The target was U6 snRNA-associated Sm-like protein LSm1 from Mesangiospermae.

Target sequence: MPWSDADHTLFSSSLASYLDRKILILLRDGRKILGTFRSFDQYANIVLEGTSERVMVGNLYCDIPLGLYVIRRENVVLIGERESAEEELSPHMTCVSAAEIKRAQKAEKDAAELKGSMRKRMEFLDFD

Starting nanobody, numbered sequentially along the chain: EVQLVESGGGLVQAGGSLRLSCVASGITIENEALAWYRQPPGNERDWVATILGDMTDYADSVKGRFTVSRDNAKNTLYLQMNSLEPEDTATYYCWDLQLDIWGQGTLVTVSS

Modelled complex:
Amino acid sequence: MPWSDADHTLFSSSLASYLDRKILILLRDGRKILGTFRSFDQYANIVLEGTSERVMVGNLYCDIPLGLYVIRRENVVLIGERESAEEELSPHMTCVSAAEIKRAQKAEKDAAELKGSMRKRMEFLDFD
Amino acid sequence: EVQLVESGGGLVQAGGSLRLSCVASGITIENEALAWYRQPPGNERDWVATILGDMTDYADSVKGRFTVSRDNAKNTLYLQMNSLEPEDTATYYCWDLQLDIWGQGTLVTVSS
């Protein structure tokens, strides 16, 4: 969506209602960030404390600690209360270690890169 | 154009101390959110410490032993590591969270 000075002001005003709350932020790249919202600047860059990235691969998940963290406003898709994120975990999700989830995530990424590389080769062959 | 270059890594005995440096060029670090991450051998990068303005934060595994700081005149981020343990063996990276720029890393090996 296009941003204007008016849109930025309205977003910042709405953002203030989340101060000191435990929130979930969905980023444009699909990452889910959980943390306590502590401050934002005039450009609505968001500072979180006690921050974790929730990584989910198949039925596995892990909350990987990030600590004090800053999120740029252009990367934010959605902000909500963390309690809703906890309710979204289904009962058959399995919490695993950071090492396990990172290995699973890498395997999924490697498979996606192989698929993407094949698609790029097919697109190259289709050039007119 | 913007670069972060880590240095100060090396071999140190358990219980020892080491100070890492991350020199920035192409950007003034005074108002940047900067972090140290580490990658133990055969593992992924783990968060170590973050500094933003006067705020600092540390992973539980390093609290009380590691201190992050900066020297704005030298445009340099530091990580003071005390009471080092073999589990601290890793390649240490500095990261600018806002620009999403990483350094190349500096290796720290802690022997028992």

All structures and changes in binding were computational predictions, and none was confirmed by measurement.

## Variant 1

With arginine in place of Leu52 and phenylalanine in place of Leu97, the nanobody was predicted to bind far worse than the reference, initially the starting design. The leucines, in CDR2 and CDR3, had packed against target Val47 and Tyr69, respectively. No reliable pose emerged, but charge or bulk may have disturbed this packing.

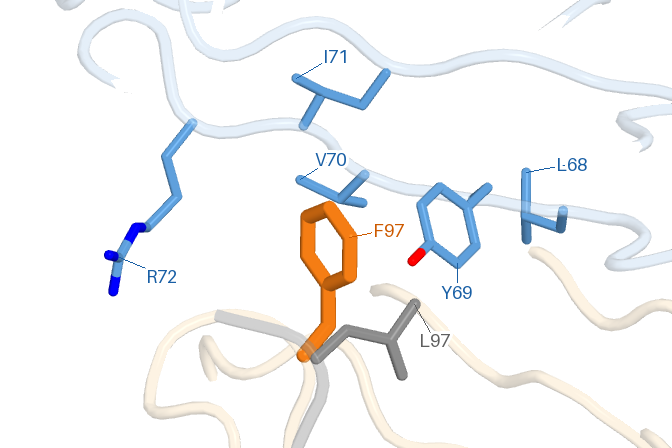
Phenylalanine in place of Leu97, overlaid on the earlier pose near target Tyr69 and Val70, with the old side chain gray, the new orange and target residues blue. Dashes in these pictures mark polar contacts in a single prediction; the text follows the consensus of the predictions, so the two can differ.

## Variant 2

With valine in place of Leu52 and glycine in place of Leu97, predicted engagement was far poorer. The pose was uncertain; the smaller residues may have left target Val47 and Tyr69 poorly covered.

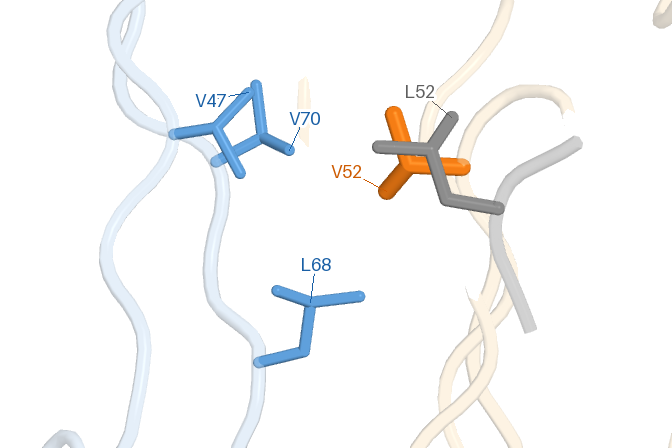
Valine in place of Leu52, near target Val47, Leu68 and Val70.

## Variant 3

Valine in place of Ala33 and tryptophan in place of Met55 were together predicted to lower affinity sharply. Ala33 in CDR1 had contacted target Val70, and Met55 in CDR2 target Leu68. Crowding was plausible, but no dependable pose was obtained.

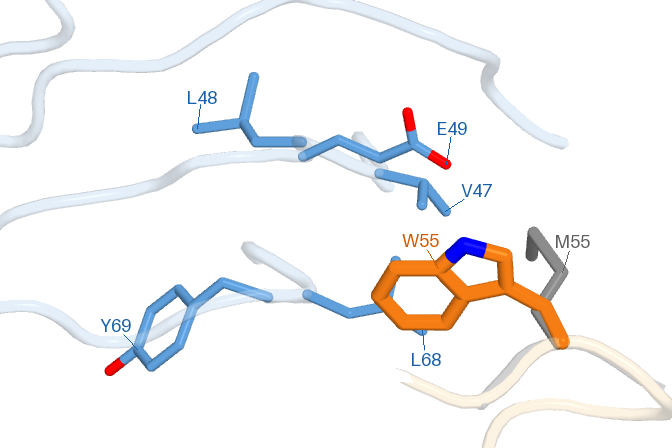
Tryptophan in place of Met55, overlaid on the earlier pose near target Val47 and Leu68.

## Variant 4

The binder carrying proline in place of Ala33 and glutamate in place of Asp57 outperformed the reference in predicted binding. Proline kept the contact with target Val70 and may have stiffened CDR1. In CDR2, the longer glutamate retained the hydrogen bond to the target's Leu68 backbone and added one to that of Gly50, perhaps offsetting repulsion from target Glu49. This variant became the reference.

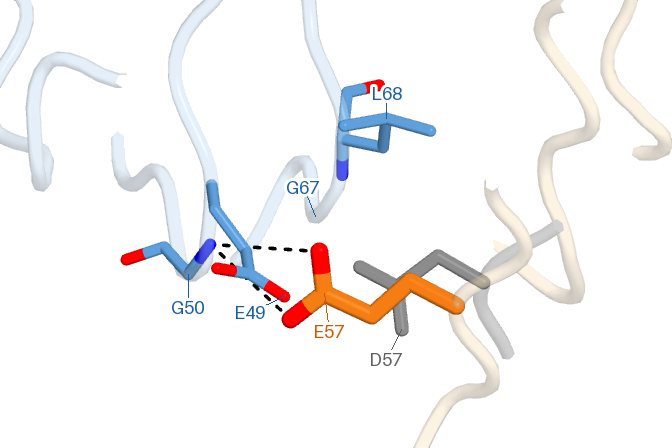
Glutamate in place of Asp57, near target Glu49, Gly50 and Leu68.

## Variant 5

With isoleucine in place of Leu52 and glutamine in place of Leu97, the target was predicted to be engaged better. Ile52 exchanged target Val47 for Leu68, Tyr69 and Val70, while binder Met55 gained target Arg38 and Val47. Glutamine preserved packing on target Tyr69 and added a hydrogen bond to the Val70 backbone, which leucine's side chain cannot make. Both mutations were carried forward.

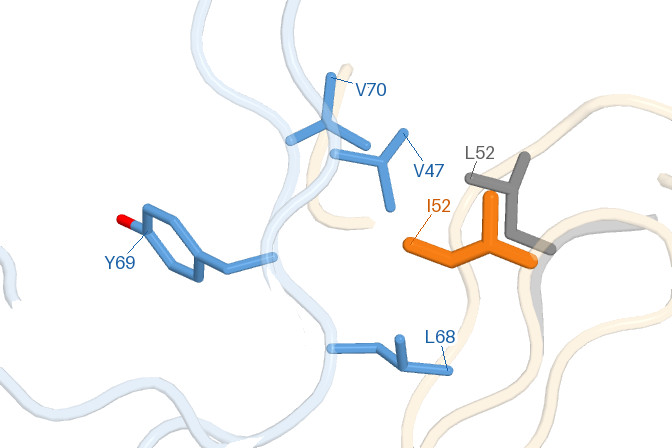
Isoleucine in place of Leu52, near target Val47, Leu68, Tyr69 and Val70.

## Variant 6

Tyrosine in place of Met55 with glycine in place of Thr56 was predicted to be strongly affinity-lowering. Tyrosine kept target Leu68 but lost Arg38 and Val47, and binder Ile52 lost target Val70. Position 56 still only grazed target Leu68. A rigid ring may have fitted less well than methionine, or glycine may have loosened CDR2.

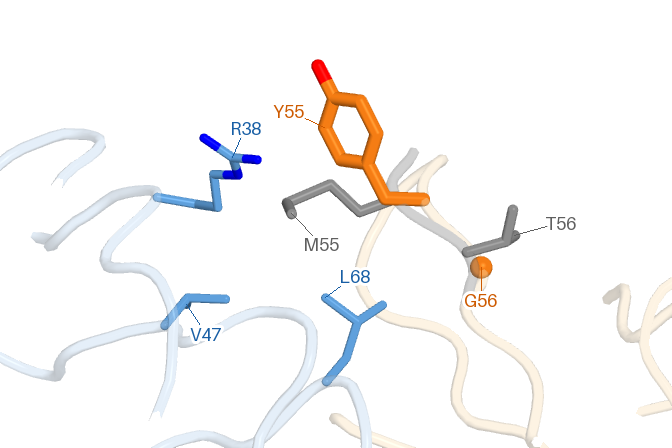
Tyrosine in place of Met55 and glycine in place of Thr56, near target Arg38, Val47 and Leu68.

## Variant 7

The binder with arginine in place of both Thr56 and Gln97 fell far below the reference in predicted binding. Its pose was unresolved. Thr56 had made little contact, whereas a long, charged arginine may have been unable to reproduce Gln97's fit against target Tyr69 and Val70.

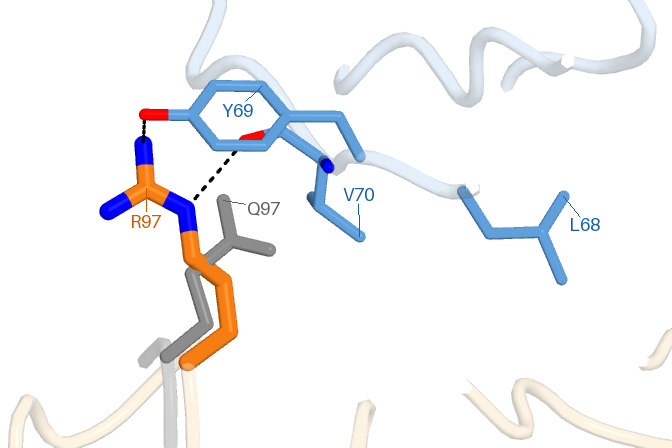
Arginine in place of Gln97, near target Tyr69 and Val70.

## Variant 8

With leucine in place of Ile52 and alanine in place of Leu99, modelled engagement improved. The restored Leu52 returned from target Leu68, Tyr69 and Val70 to Val47, which binder Met55 released. Position 99 in CDR3 made no stable contact before or after, so the contacts did not explain the gain. This variant became the reference.

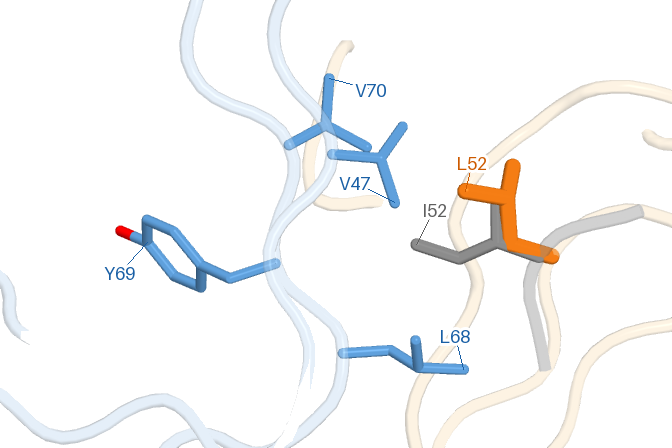
Leucine in place of Ile52, near target Val47, Leu68, Tyr69 and Val70.

## Variant 9

Isoleucine in place of Thr56 and histidine in place of Gln97 were predicted to reduce affinity greatly. Yet histidine kept glutamine's packing on target Tyr69 and Val70 and its backbone hydrogen bond, and position 56 remained peripheral. Binder Gln98 even gained a backbone hydrogen bond with target Arg72. The contacts left the loss unexplained.

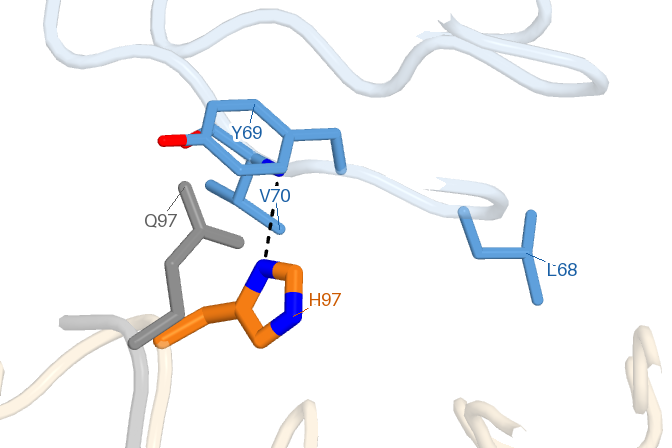
Histidine in place of Gln97, near target Tyr69 and Val70.

## Variant 10

The binder carrying alanine in place of Pro33 and glutamate in place of Gln97 underperformed the reference in predicted binding. Alanine scarcely reached target Val70, and glutamate stopped packing on it while retaining Tyr69 and the backbone hydrogen bond. Reduced coverage of Val70 may have outweighed a backbone hydrogen bond gained between binder Gln98 and target Arg72.

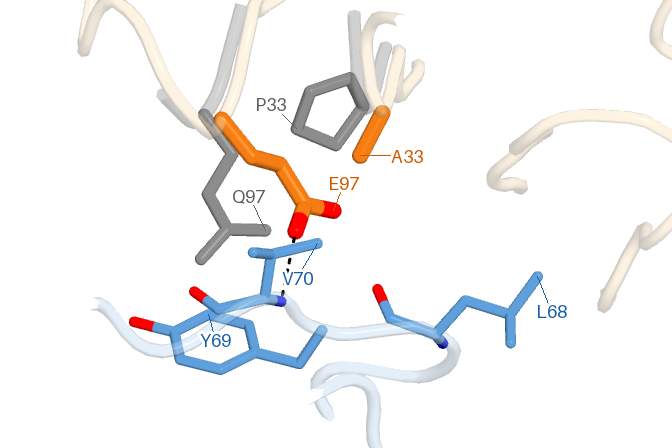
Glutamate in place of Gln97 and alanine in place of Pro33, near target Tyr69 and Val70.

## Variant 11

With leucine in place of Thr50 and threonine in place of Glu57, predicted engagement was far weaker. The binder adopted a different pose, with Leu50 in CDR2 touching target Val70 as well as Leu68. Thr57 hydrogen-bonded to target Ser39, giving up glutamate's backbone bonds to target Gly50 and Leu68, which may have anchored the loop.

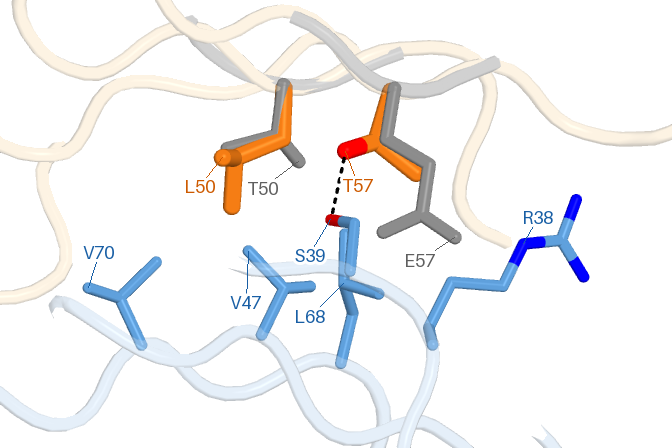
Threonine in place of Glu57 and leucine in place of Thr50, near target Ser39, Leu68 and Val70, with the old binder overlaid on the new pose.

## Variant 12

Methionine in place of Pro33 with isoleucine in place of Thr50 gave a large predicted drop in affinity. Methionine still contacted target Val70, and isoleucine added target Val47 to Leu68, but the pose changed. The larger side chains may not have fitted the original arrangement.

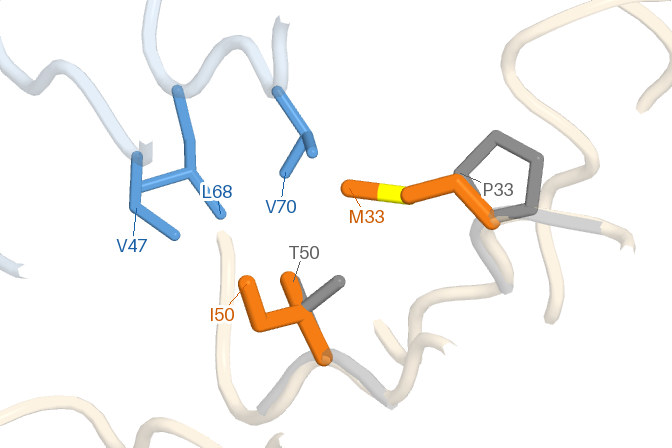
Isoleucine in place of Thr50 and methionine in place of Pro33, near target Val47, Leu68 and Val70, with the old binder overlaid on the new pose.

## Variant 13

The binder with leucine in place of Gln97 and aspartate in place of Gln98 was predicted to bind far worse than the reference. No reliable pose was found. Leucine lacked the amide that probably bonded to the target's Val70 backbone, while Gln98 had only brushed target Arg72.

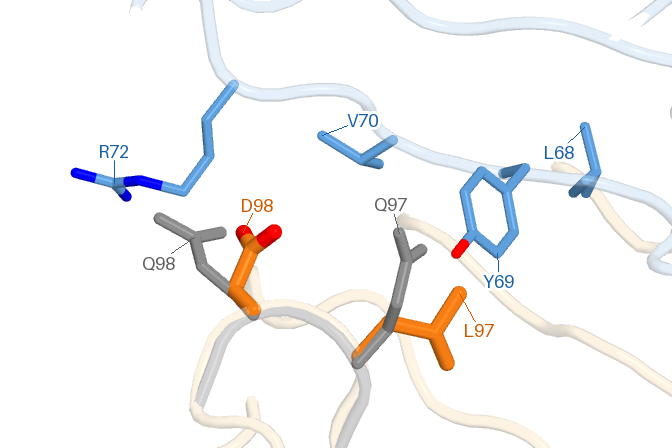
Leucine in place of Gln97 and aspartate in place of Gln98, overlaid on the earlier pose near target Val70 and Arg72.

## Variant 14

With proline in place of Gln97 and glutamate in place of Gln98, computed engagement was much poorer and the pose uncertain. Proline cannot donate a hydrogen bond and may have distorted CDR3 beside target Tyr69 and Val70.

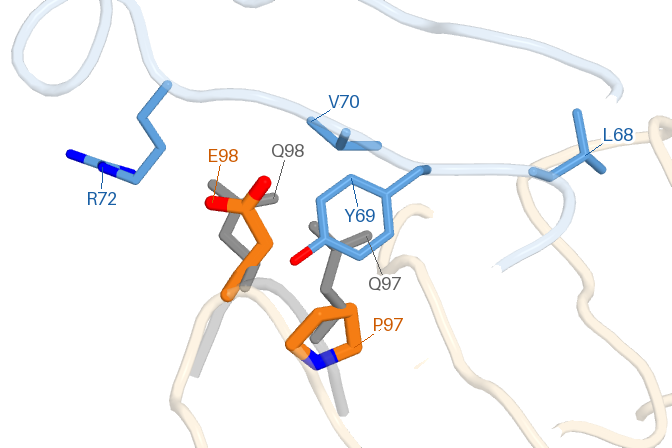
Proline in place of Gln97 and glutamate in place of Gln98, overlaid on the earlier pose near target Tyr69, Val70 and Arg72.

## Variant 15

Isoleucine in place of Gln97 with glutamate in place of Gln98 was predicted to weaken affinity severely, again without a trustworthy pose. An acid near target Arg72 apparently did not compensate for losing glutamine at 97, although the acid itself may have been harmful.

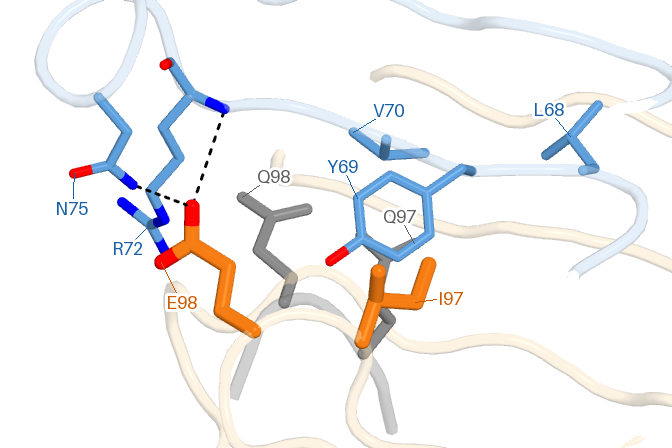
Isoleucine in place of Gln97 and glutamate in place of Gln98, near target Tyr69, Val70 and Arg72.

## Variant 16

The binder carrying methionine in place of Leu52 and lysine in place of Glu57 greatly underperformed the reference in predicted binding. The pose shifted, and Met52 left target Val47 for Asn45 and Val70. Lysine removed the like-charge pairing with target Glu49 and still touched Leu68, but lost the backbone hydrogen bonds, which may have mattered more. In the binder framework, Trp47 moved from target Pro65 and Leu66 to Leu68, and Tyr37 took over Leu66.

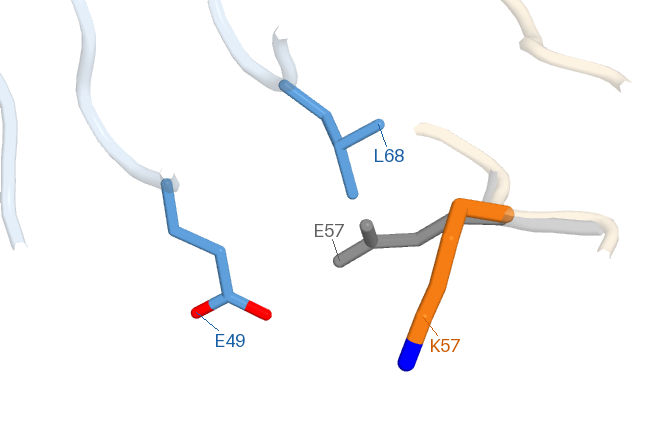
Lysine in place of Glu57, near target Glu49 and Leu68, with the old binder overlaid on the new pose.

## Final design and target preferences

Variant 8 was best overall, with a confidently modelled interface and far better predicted binding than the starting design. It retained the mutations to Pro33, Glu57, Gln97 and Ala99.

Final sequence: EVQLVESGGGLVQAGGSLRLSCVASGITIENEPLAWYRQPPGNERDWVATILGDMTEYADSVKGRFTVSRDNAKNTLYLQMNSLEPEDTATYYCWDQQADIWGQGTLVTVSS

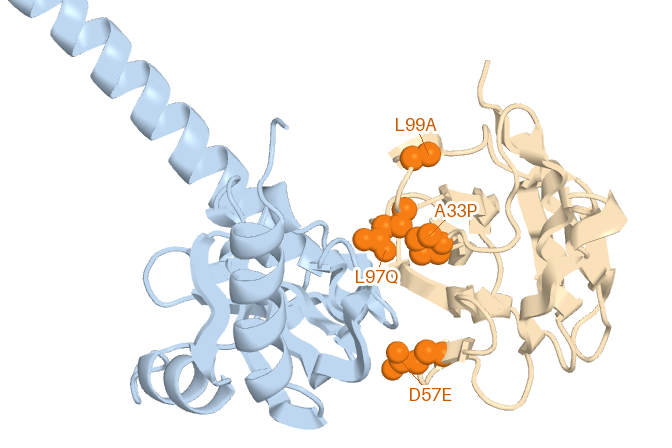
The final complex, with the target pale blue, the binder pale orange and side chains differing from the start as orange spheres.

The predictions favored covering the target's Pro65 to Val70 stretch with nonpolar packing and hydrogen bonds to its backbone. Large aromatics served at binder Trp47, against target Pro65 to Gly67, and binder Trp95, against target Tyr69. Compact Pro33 met target Val70, small Thr50 and flexible Met55 met target Leu68, and aliphatic Leu52 met target Val47. Framework Glu44 also contacted target Lys102.

The preferred polar residues were binder Glu57, reaching the target's Gly50 and Leu68 backbone despite nearby Glu49, and neutral Gln97, packing on target Tyr69 and bonding to the Val70 backbone. The predictions disfavored variants that replaced either, added bulk at binder positions 33, 50 or 55, altered Thr56, or placed an acid at 98. Because mutations came in pairs, these preferences remained inferences about individual positions.